# Shaping a Minibinder for a DUF2203 Family Protein

The target, a bacterial DUF2203 family protein: MAEYKTKRIFTYEEALEALPQVQKITTEAIQEISVLAAQIFALRDEDQKKRYEKQQAVIVNNWVQTLEQMGCEVKGLWLVDFDNGEGYYCWQYPESNLEYFHGYTEGFAGRSKLF

The starting design, a 72-residue minibinder: KKVDLKKFVKKSFEIIKDRLKQNGDEELLKEFEDYIKNYPKDEDDDMGAIAYMVRITAKLNPSLFGEDFLKR

Here is the predicted structure of the unmutated complex.
């Protein structure tokens, strides 16, 4: 009960070191979902379709939990933030680099390029 | 421990809507906004919304998904 979320503050270098694993975890989740999406598309049975949609939701839930266990904060589908003590380094799939930052209250729409 | 799906879906709606506005894809943005407007509130619909958003994000990044996924 004491540690549902580990407080983690990332330096830029720490976030860069974590980014390849974040990208891998996200790409694998997307690949699993893509297989299910193809199966859903072929189905005529509404109950079976809903069962596959439930499996997609489980994959998304596991994706969120895995990233949060690494200390990241998931703000929405395919969007991952790294808390640096002043705001967030911000990454959204499929960005290849960690190039964006936003304050705690600005959100994704307010992010600006670091470089 | 368990993700609050309703909250996750609502946050994801805003992020994807902002992305569609930035891209200037007015037809897809209108489709997405119509979906949100008619979005029902039970649990089965939250899972369907995730599946729908997966499809929308695939259309935004077509090179990332296989050709079979994008055919419909």
């Amino acid at each position: 009960m004491a540690e549902y979320k580990t407080k983690r503050i990332f330096t830029y270098e720490e976030a860069l070191e974590a980014l390849p694993q974040v990208q891998k975890i996200t790409t694998e989740a997307i690949q699993e979902i893509s297989v299910l999406a193809a199966q859903i598309f072929a189905l005529r049975d509404e109950d079976q379709k809903k069962r596959y949609e439930k499996q997609q939701a489980v994959i998304v839930n596991n994706w969120v939990q895995t990233l949060e266990q690494m200390g990241c904060e998931v703000k929405g589908l395919w969007l991952v933030d790294f808390d640096n003590g002043e705001g967030y380094y911000c990454w959204q799939y499929p960005e290849s680099n960690l190039e964006y930052f936003h304050g705690y209250t600005e959100g994704f729409a307010g992010r600006s390029k670091l470089f | 421990k368990k993700v609050d799906l309703k909250k996750f879906v609502k946050k994801s709606f805003e992020i994807i809507k902002d992305r569609l506005k930035q891209n200037g894809d007015e037809e897809l943005l209108k489709e997405f906004e119509d979906y949100i407007k008619n979005y029902p509130k039970d649990e089965d619909d939250d899972m369907g919304a995730i599946a729908y958003m997966v499809r929308i994000t695939a259309k935004l990044n077509p090179s990332l998904f296989g050709e079979d996924f994008l055919k419909r």

Binder helix 1 lies against target V60, W63, V64 and the stretch from K75 to L79. Helix 3 meets target E53, K54, A57, I33 and W78, while the binder's tail reaches target Y93, P94 and the helical surface from I30 to F41.

All structures and outcomes here are computed predictions, not measurements. Each step modifies the reference, the best design so far, and is compared with it.

## Step 1: R19->A and R72->K

The binder bearing R19->A and R72->K is predicted to engage the target about as tightly as the reference, which stands. In helix 1, alanine gives up a hydrogen bond to target Q92 but removes a positive charge near target R111. The terminal lysine loses arginine's contact with target F41. New contacts, including a hydrogen bond from binder Q22 to target R111, may compensate.

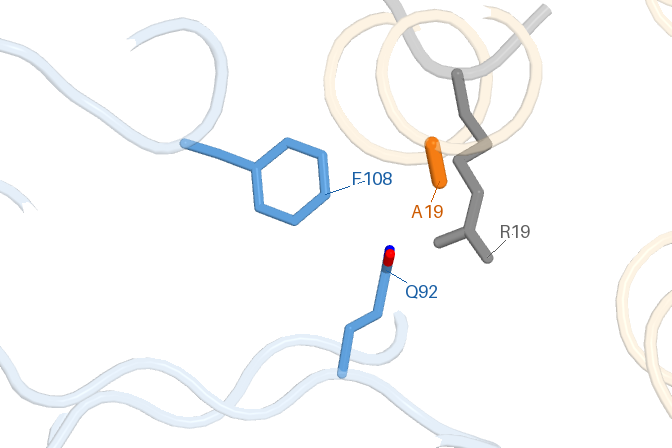
R19->A beside target Q92 and F108, with the old side chain gray, the new one orange and target residues blue. The close-ups each come from a single predicted structure, whose polar contacts are dashed; the text counts only contacts that most of the models share.

## Step 2: M47->E

According to the model, M47->E likely enhances binding, and this variant becomes the reference. Like methionine, the helix 3 glutamate rests against target E53, K54 and A57. A negative charge may suit the neighboring target K54, although no salt bridge appears. Binder I50 also gains contact with target V60, and binder R19 settles against target Q92.

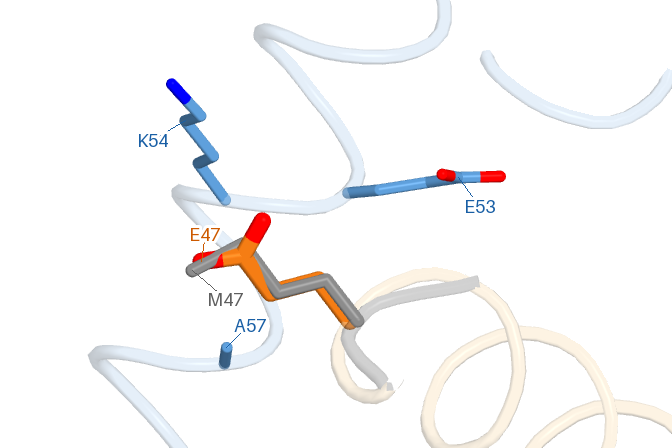
M47->E with target E53, K54 and A57.

## Step 3: A51->S and R72->Q

The modelled complex with the A51->S and R72->Q variant holds about as tightly as the reference, so neither substitution is kept. Serine in helix 3 still touches target E53 and adds a hydrogen bond to target Q56. Glutamine loses the terminal contacts with target A38 and F41. The effects may cancel, or both may be small.

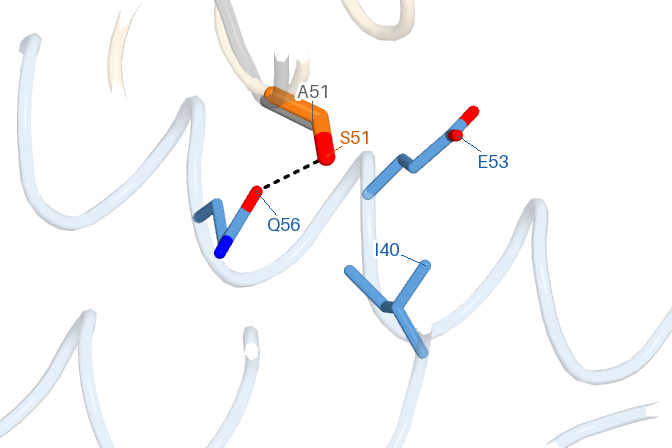
A51->S with target I40, E53 and Q56.

## Step 4: F8->W and E47->Q

The binder with F8->W and E47->Q is predicted to underperform the reference and is dropped. In helix 1, F8 nestles among target V60, W63, V64, G76 and L77. Tryptophan hydrogen-bonds to the target V74 backbone but loses target W63, and binder S12 loses its bond to target L77. At binder position 47, glutamine removes the charge and leaves target E53. Either substitution could be responsible.

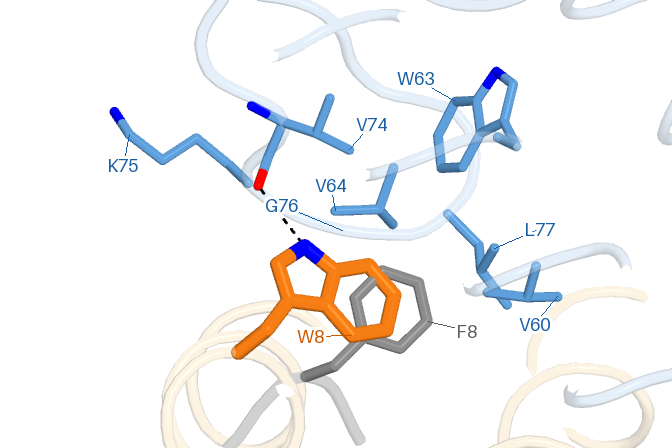
F8->W with target V60, W63, V64 and V74 through L77.

## Step 5: G48->R

The binder bearing G48->R is expected to engage the target about as tightly as the reference, so glycine stays. This helix 3 glycine only grazes target E53, whereas arginine forms a salt bridge with it. Arginine also approaches target K49, whose like charge may offset the attraction.

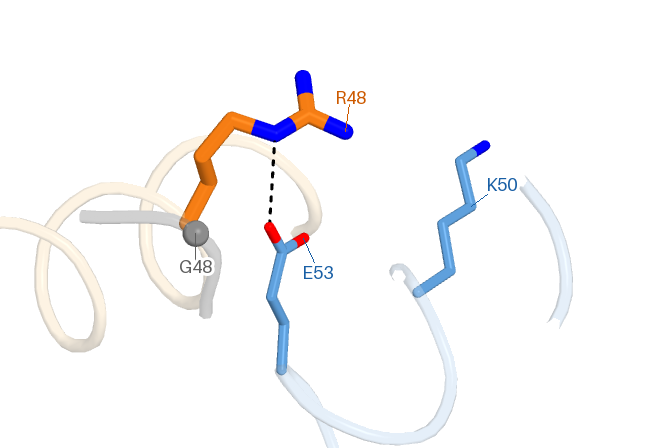
G48->R with target K50 and E53.

## Step 6: A51->S and F69->I

The model suggests that A51->S with F69->I has little effect on binding, and the reference stands. Serine again hydrogen-bonds to target Q56. In helix 4, F69 lies against target S34 and A37, but the shorter isoleucine makes no lasting contact. A polar gain may be balancing lost packing.

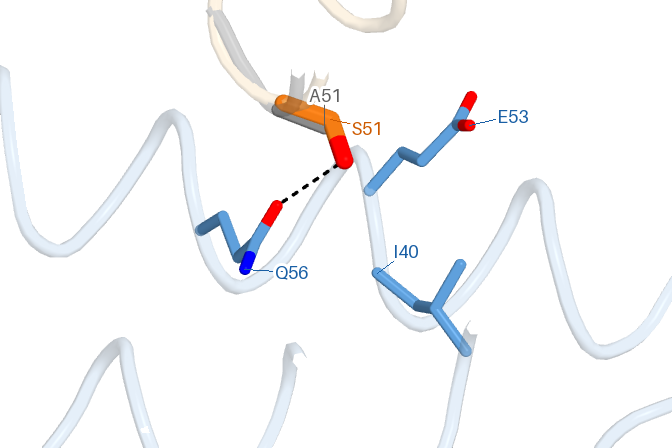
A51->S beside target I40, E53 and Q56.

## Step 7: F8->W and K11->N

The complex with the F8->W and K11->N variant is computed to hold less tightly than the reference, so both substitutions are discarded. Asparagine in helix 1 adds a hydrogen bond to the target K75 backbone. As in step 4, however, tryptophan loses target W63, and binder R19 loses its bond to target Q92. The repetition suggests that the larger ring fits poorly, though it is never tested alone.

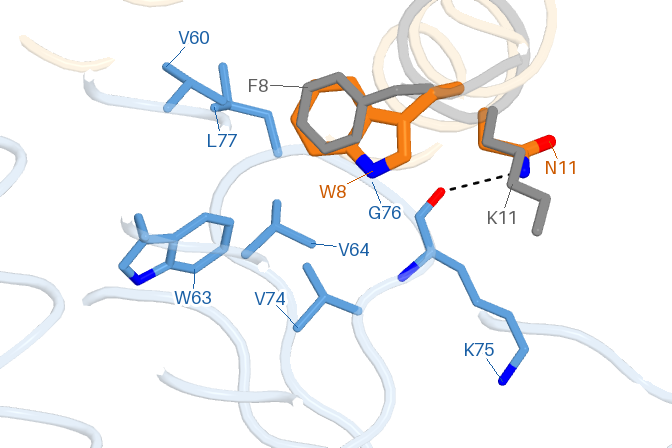
F8->W and K11->N with target V60, W63, V64 and V74 through L77.

## Step 8: F8->E

The binder with F8->E is predicted to fall far short of the reference, and phenylalanine stays. The model cannot place the glutamate with confidence, so its contacts are unknown. Plausibly, the largely nonpolar pocket around target V60, W63 and V64 cannot repay the cost of stripping water from a carboxylate.

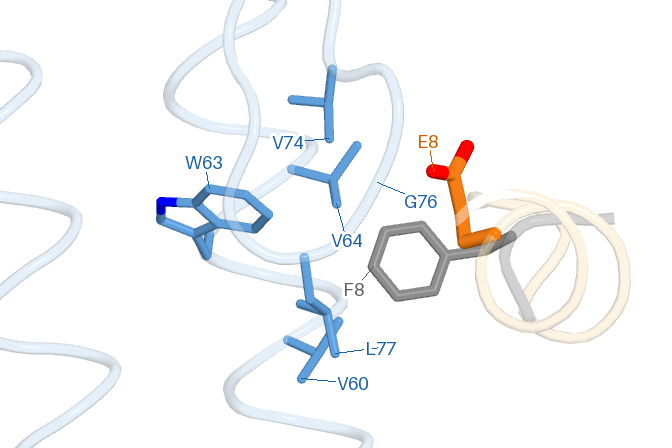
F8->E with target V60, W63, V64, V74, G76 and L77.

## Step 9: L64->I and K71->Q

The binder bearing L64->I and K71->Q engages the target about as tightly as the reference in the model, and neither substitution is kept. Isoleucine, similar to leucine in size and hydrophobicity, preserves the loop's contacts with target Y93 and P94. Binder position 71, in helix 4, has no persistent target partner with either side chain.

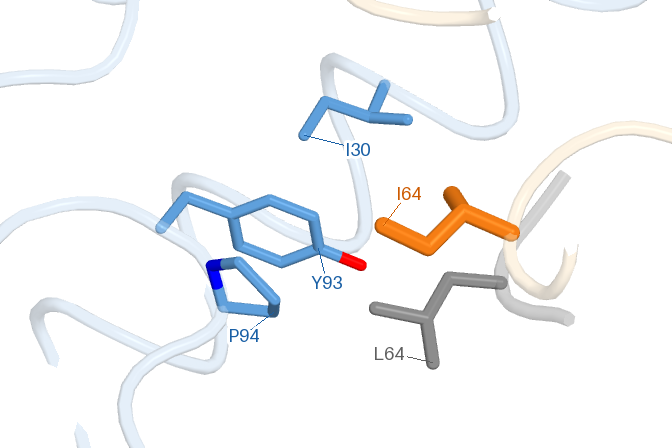
L64->I with target I30, Y93 and P94.

## Step 10: S12->F

According to the model, S12->F likely diminishes binding greatly, so serine stays. Its small hydroxyl side chain in helix 1 hydrogen-bonds to the target L77 backbone. Phenylalanine gives up that bond and spreads across target V74 through L77, while binder F8 loses target V60, W63 and G76. The new ring appears to crowd its neighbor out of the pocket: added contacts can cost better ones nearby.

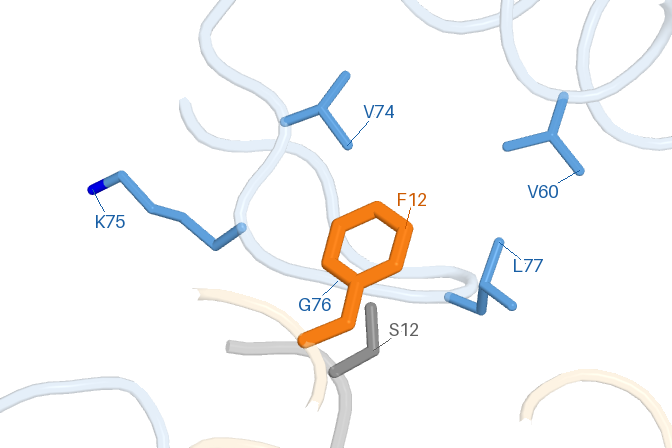
S12->F with target V60 and V74 through L77.

## Step 11: I15->V and L64->A

The complex with the I15->V and L64->A variant is predicted to hold more tightly than the reference, and both substitutions carry forward. In helix 1, valine keeps target L79 but releases target F108. In the loop, alanine keeps target Y93 but releases target P94. Binder K11 gains contact with target K75. These mostly reduced contacts do not explain the improvement, and neither substitution can be credited alone.

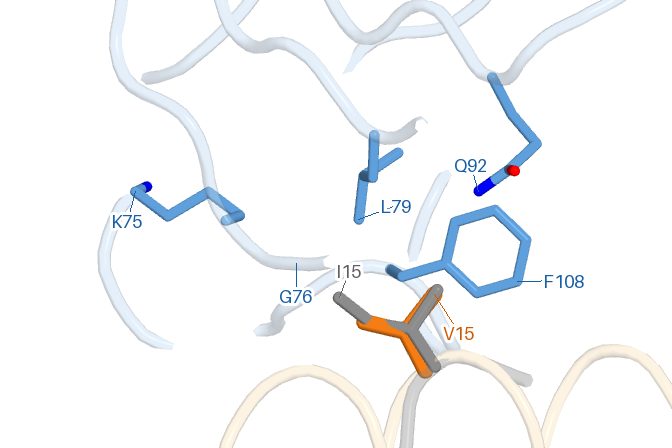
I15->V with target K75, G76, L79, Q92 and F108.

## Step 12: K2->N and R72->Q

The binder with K2->N and R72->Q roughly matches the reference in predicted binding and is set aside. In the opening loop, lysine only brushes target N61 and Q65, while asparagine hydrogen-bonds to the former. Glutamine this time retains target F41. The new bond may add little because water offers similar partners.

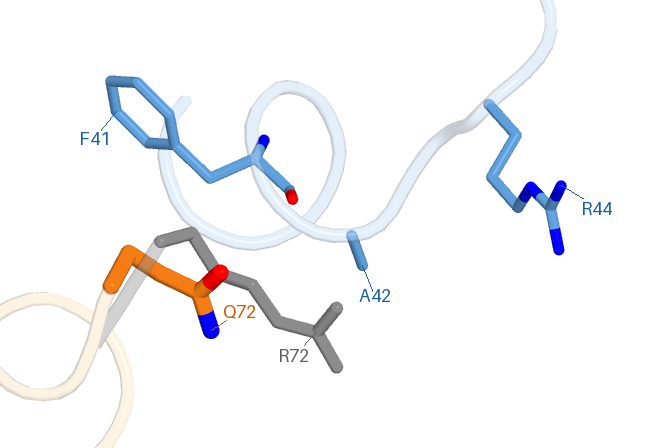
R72->Q with target F41, A42 and R44.

## Step 13: K11->R

The binder bearing K11->R is expected to engage the target about as tightly as the reference, so lysine stays. Both side chains extend from helix 1 to lie against target K75. Each is long and positively charged, which probably makes them interchangeable here.

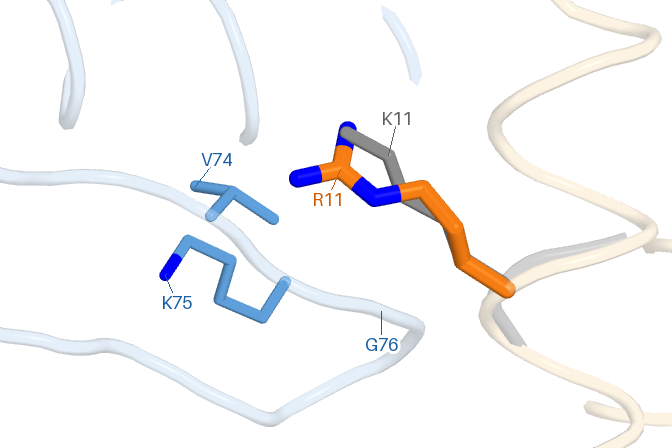
K11->R with target V74, K75 and G76.

## Step 14: I50->L

By the model's account, I50->L likely leaves binding about the same, and isoleucine stays. In helix 3, isoleucine touches target V60, while leucine also reaches target Q56, A57 and L77. Binder E47 meanwhile loses target A57, so the differently branched side chain may partly redistribute existing packing.

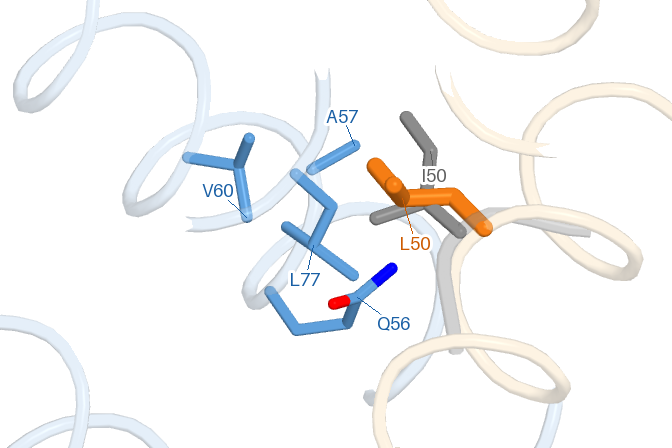
I50->L with target Q56, A57, V60 and L77.

## Step 15: K1->S and S12->T

The complex with the K1->S and S12->T variant is computed to hold more tightly than the reference, and both substitutions carry forward. At the binder's N-terminus, serine loses target Y4 but retains the backbone hydrogen bond to target Q65. Threonine preserves the bond to the target L77 backbone and now also presses against that residue. Farther away, binder F69 and R72 regain target S34 and A38, respectively. Threonine's extra methyl group is a plausible contributor, but its effect is not isolated.

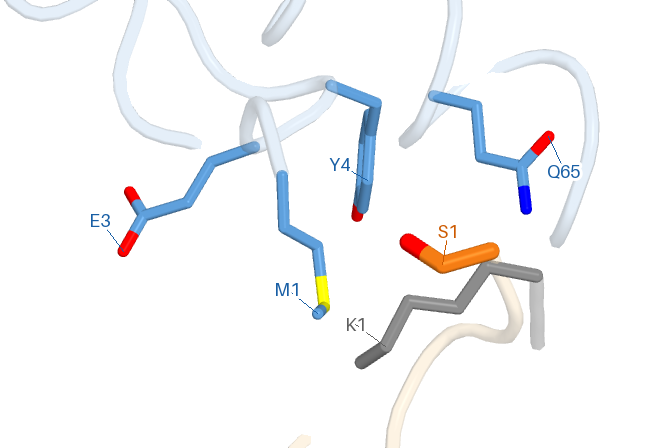
K1->S with target M1, E3, Y4 and Q65.

## Step 16: F8->L

The binder with F8->L is predicted to underperform the reference and is dropped. Leucine keeps target G76 but loses target V60, W63, V64 and L77. The backbone bond from binder V3 to target N61 also disappears. Hydrophobicity alone seems insufficient without the reach and flat shape of the phenyl ring.

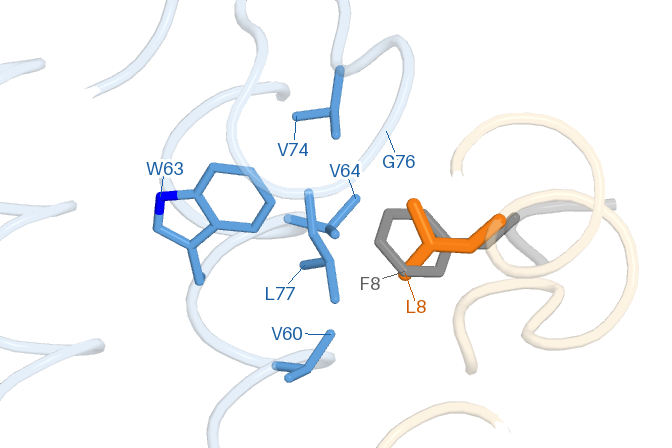
F8->L with target V60, W63, V64, V74, G76 and L77.

## Step 17: V3->I and G48->R

The binder bearing V3->I and G48->R is modelled to engage the target about as tightly as the reference, which stands. In the opening loop, isoleucine reproduces valine's backbone bond to target N61 and its packing against target N61 and V64. Arginine again forms a salt bridge with target E53, without evident benefit.

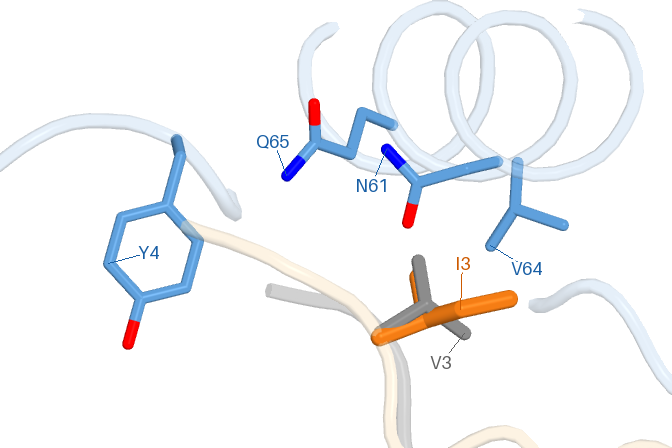
V3->I with target Y4, N61, V64 and Q65.

## The resulting design

The best design carries K1->S, S12->T, I15->V, M47->E and L64->A. Its predicted binding is far better than that of the starting design, and its interface is modelled with confidence.

Final sequence: SKVDLKKFVKKTFEVIKDRLKQNGDEELLKEFEDYIKNYPKDEDDDEGAIAYMVRITAKLNPSAFGEDFLKR

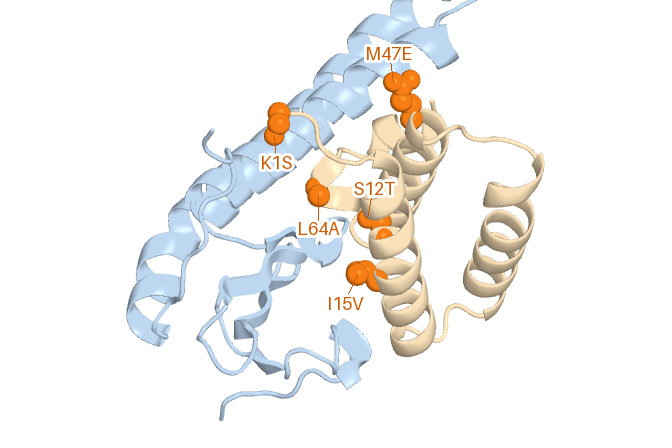
The final complex, with the target pale blue, the binder pale orange and the side chains that differ from the start as orange spheres.

## What this target wants from a binder

The predictions most clearly favor phenylalanine at binder position 8, seated among target V60, W63, V64, G76 and L77. Beside it, position 12 favors a small hydroxyl side chain that bonds to the target L77 backbone, with threonine in the best design. At binder position 47, near target K54, glutamate is preferred to methionine. Valine at 15 and alanine at 64 are favored as a pair, as are serine at 1 and threonine at 12.

The modelled interface also includes backbone hydrogen bonds from the binder's opening loop and contacts from binder V54, T57 and F65 around target I33 and W78, although those three binder positions are untested.

The predictions argue against glutamate, leucine and probably tryptophan at binder position 8, and against a bulky ring at 12. Variants that add a hydrogen bond or salt bridge at binder positions 2, 48 or 51 show no clear gain, so preserving the fit around the pocket appears to matter more than collecting extra contacts.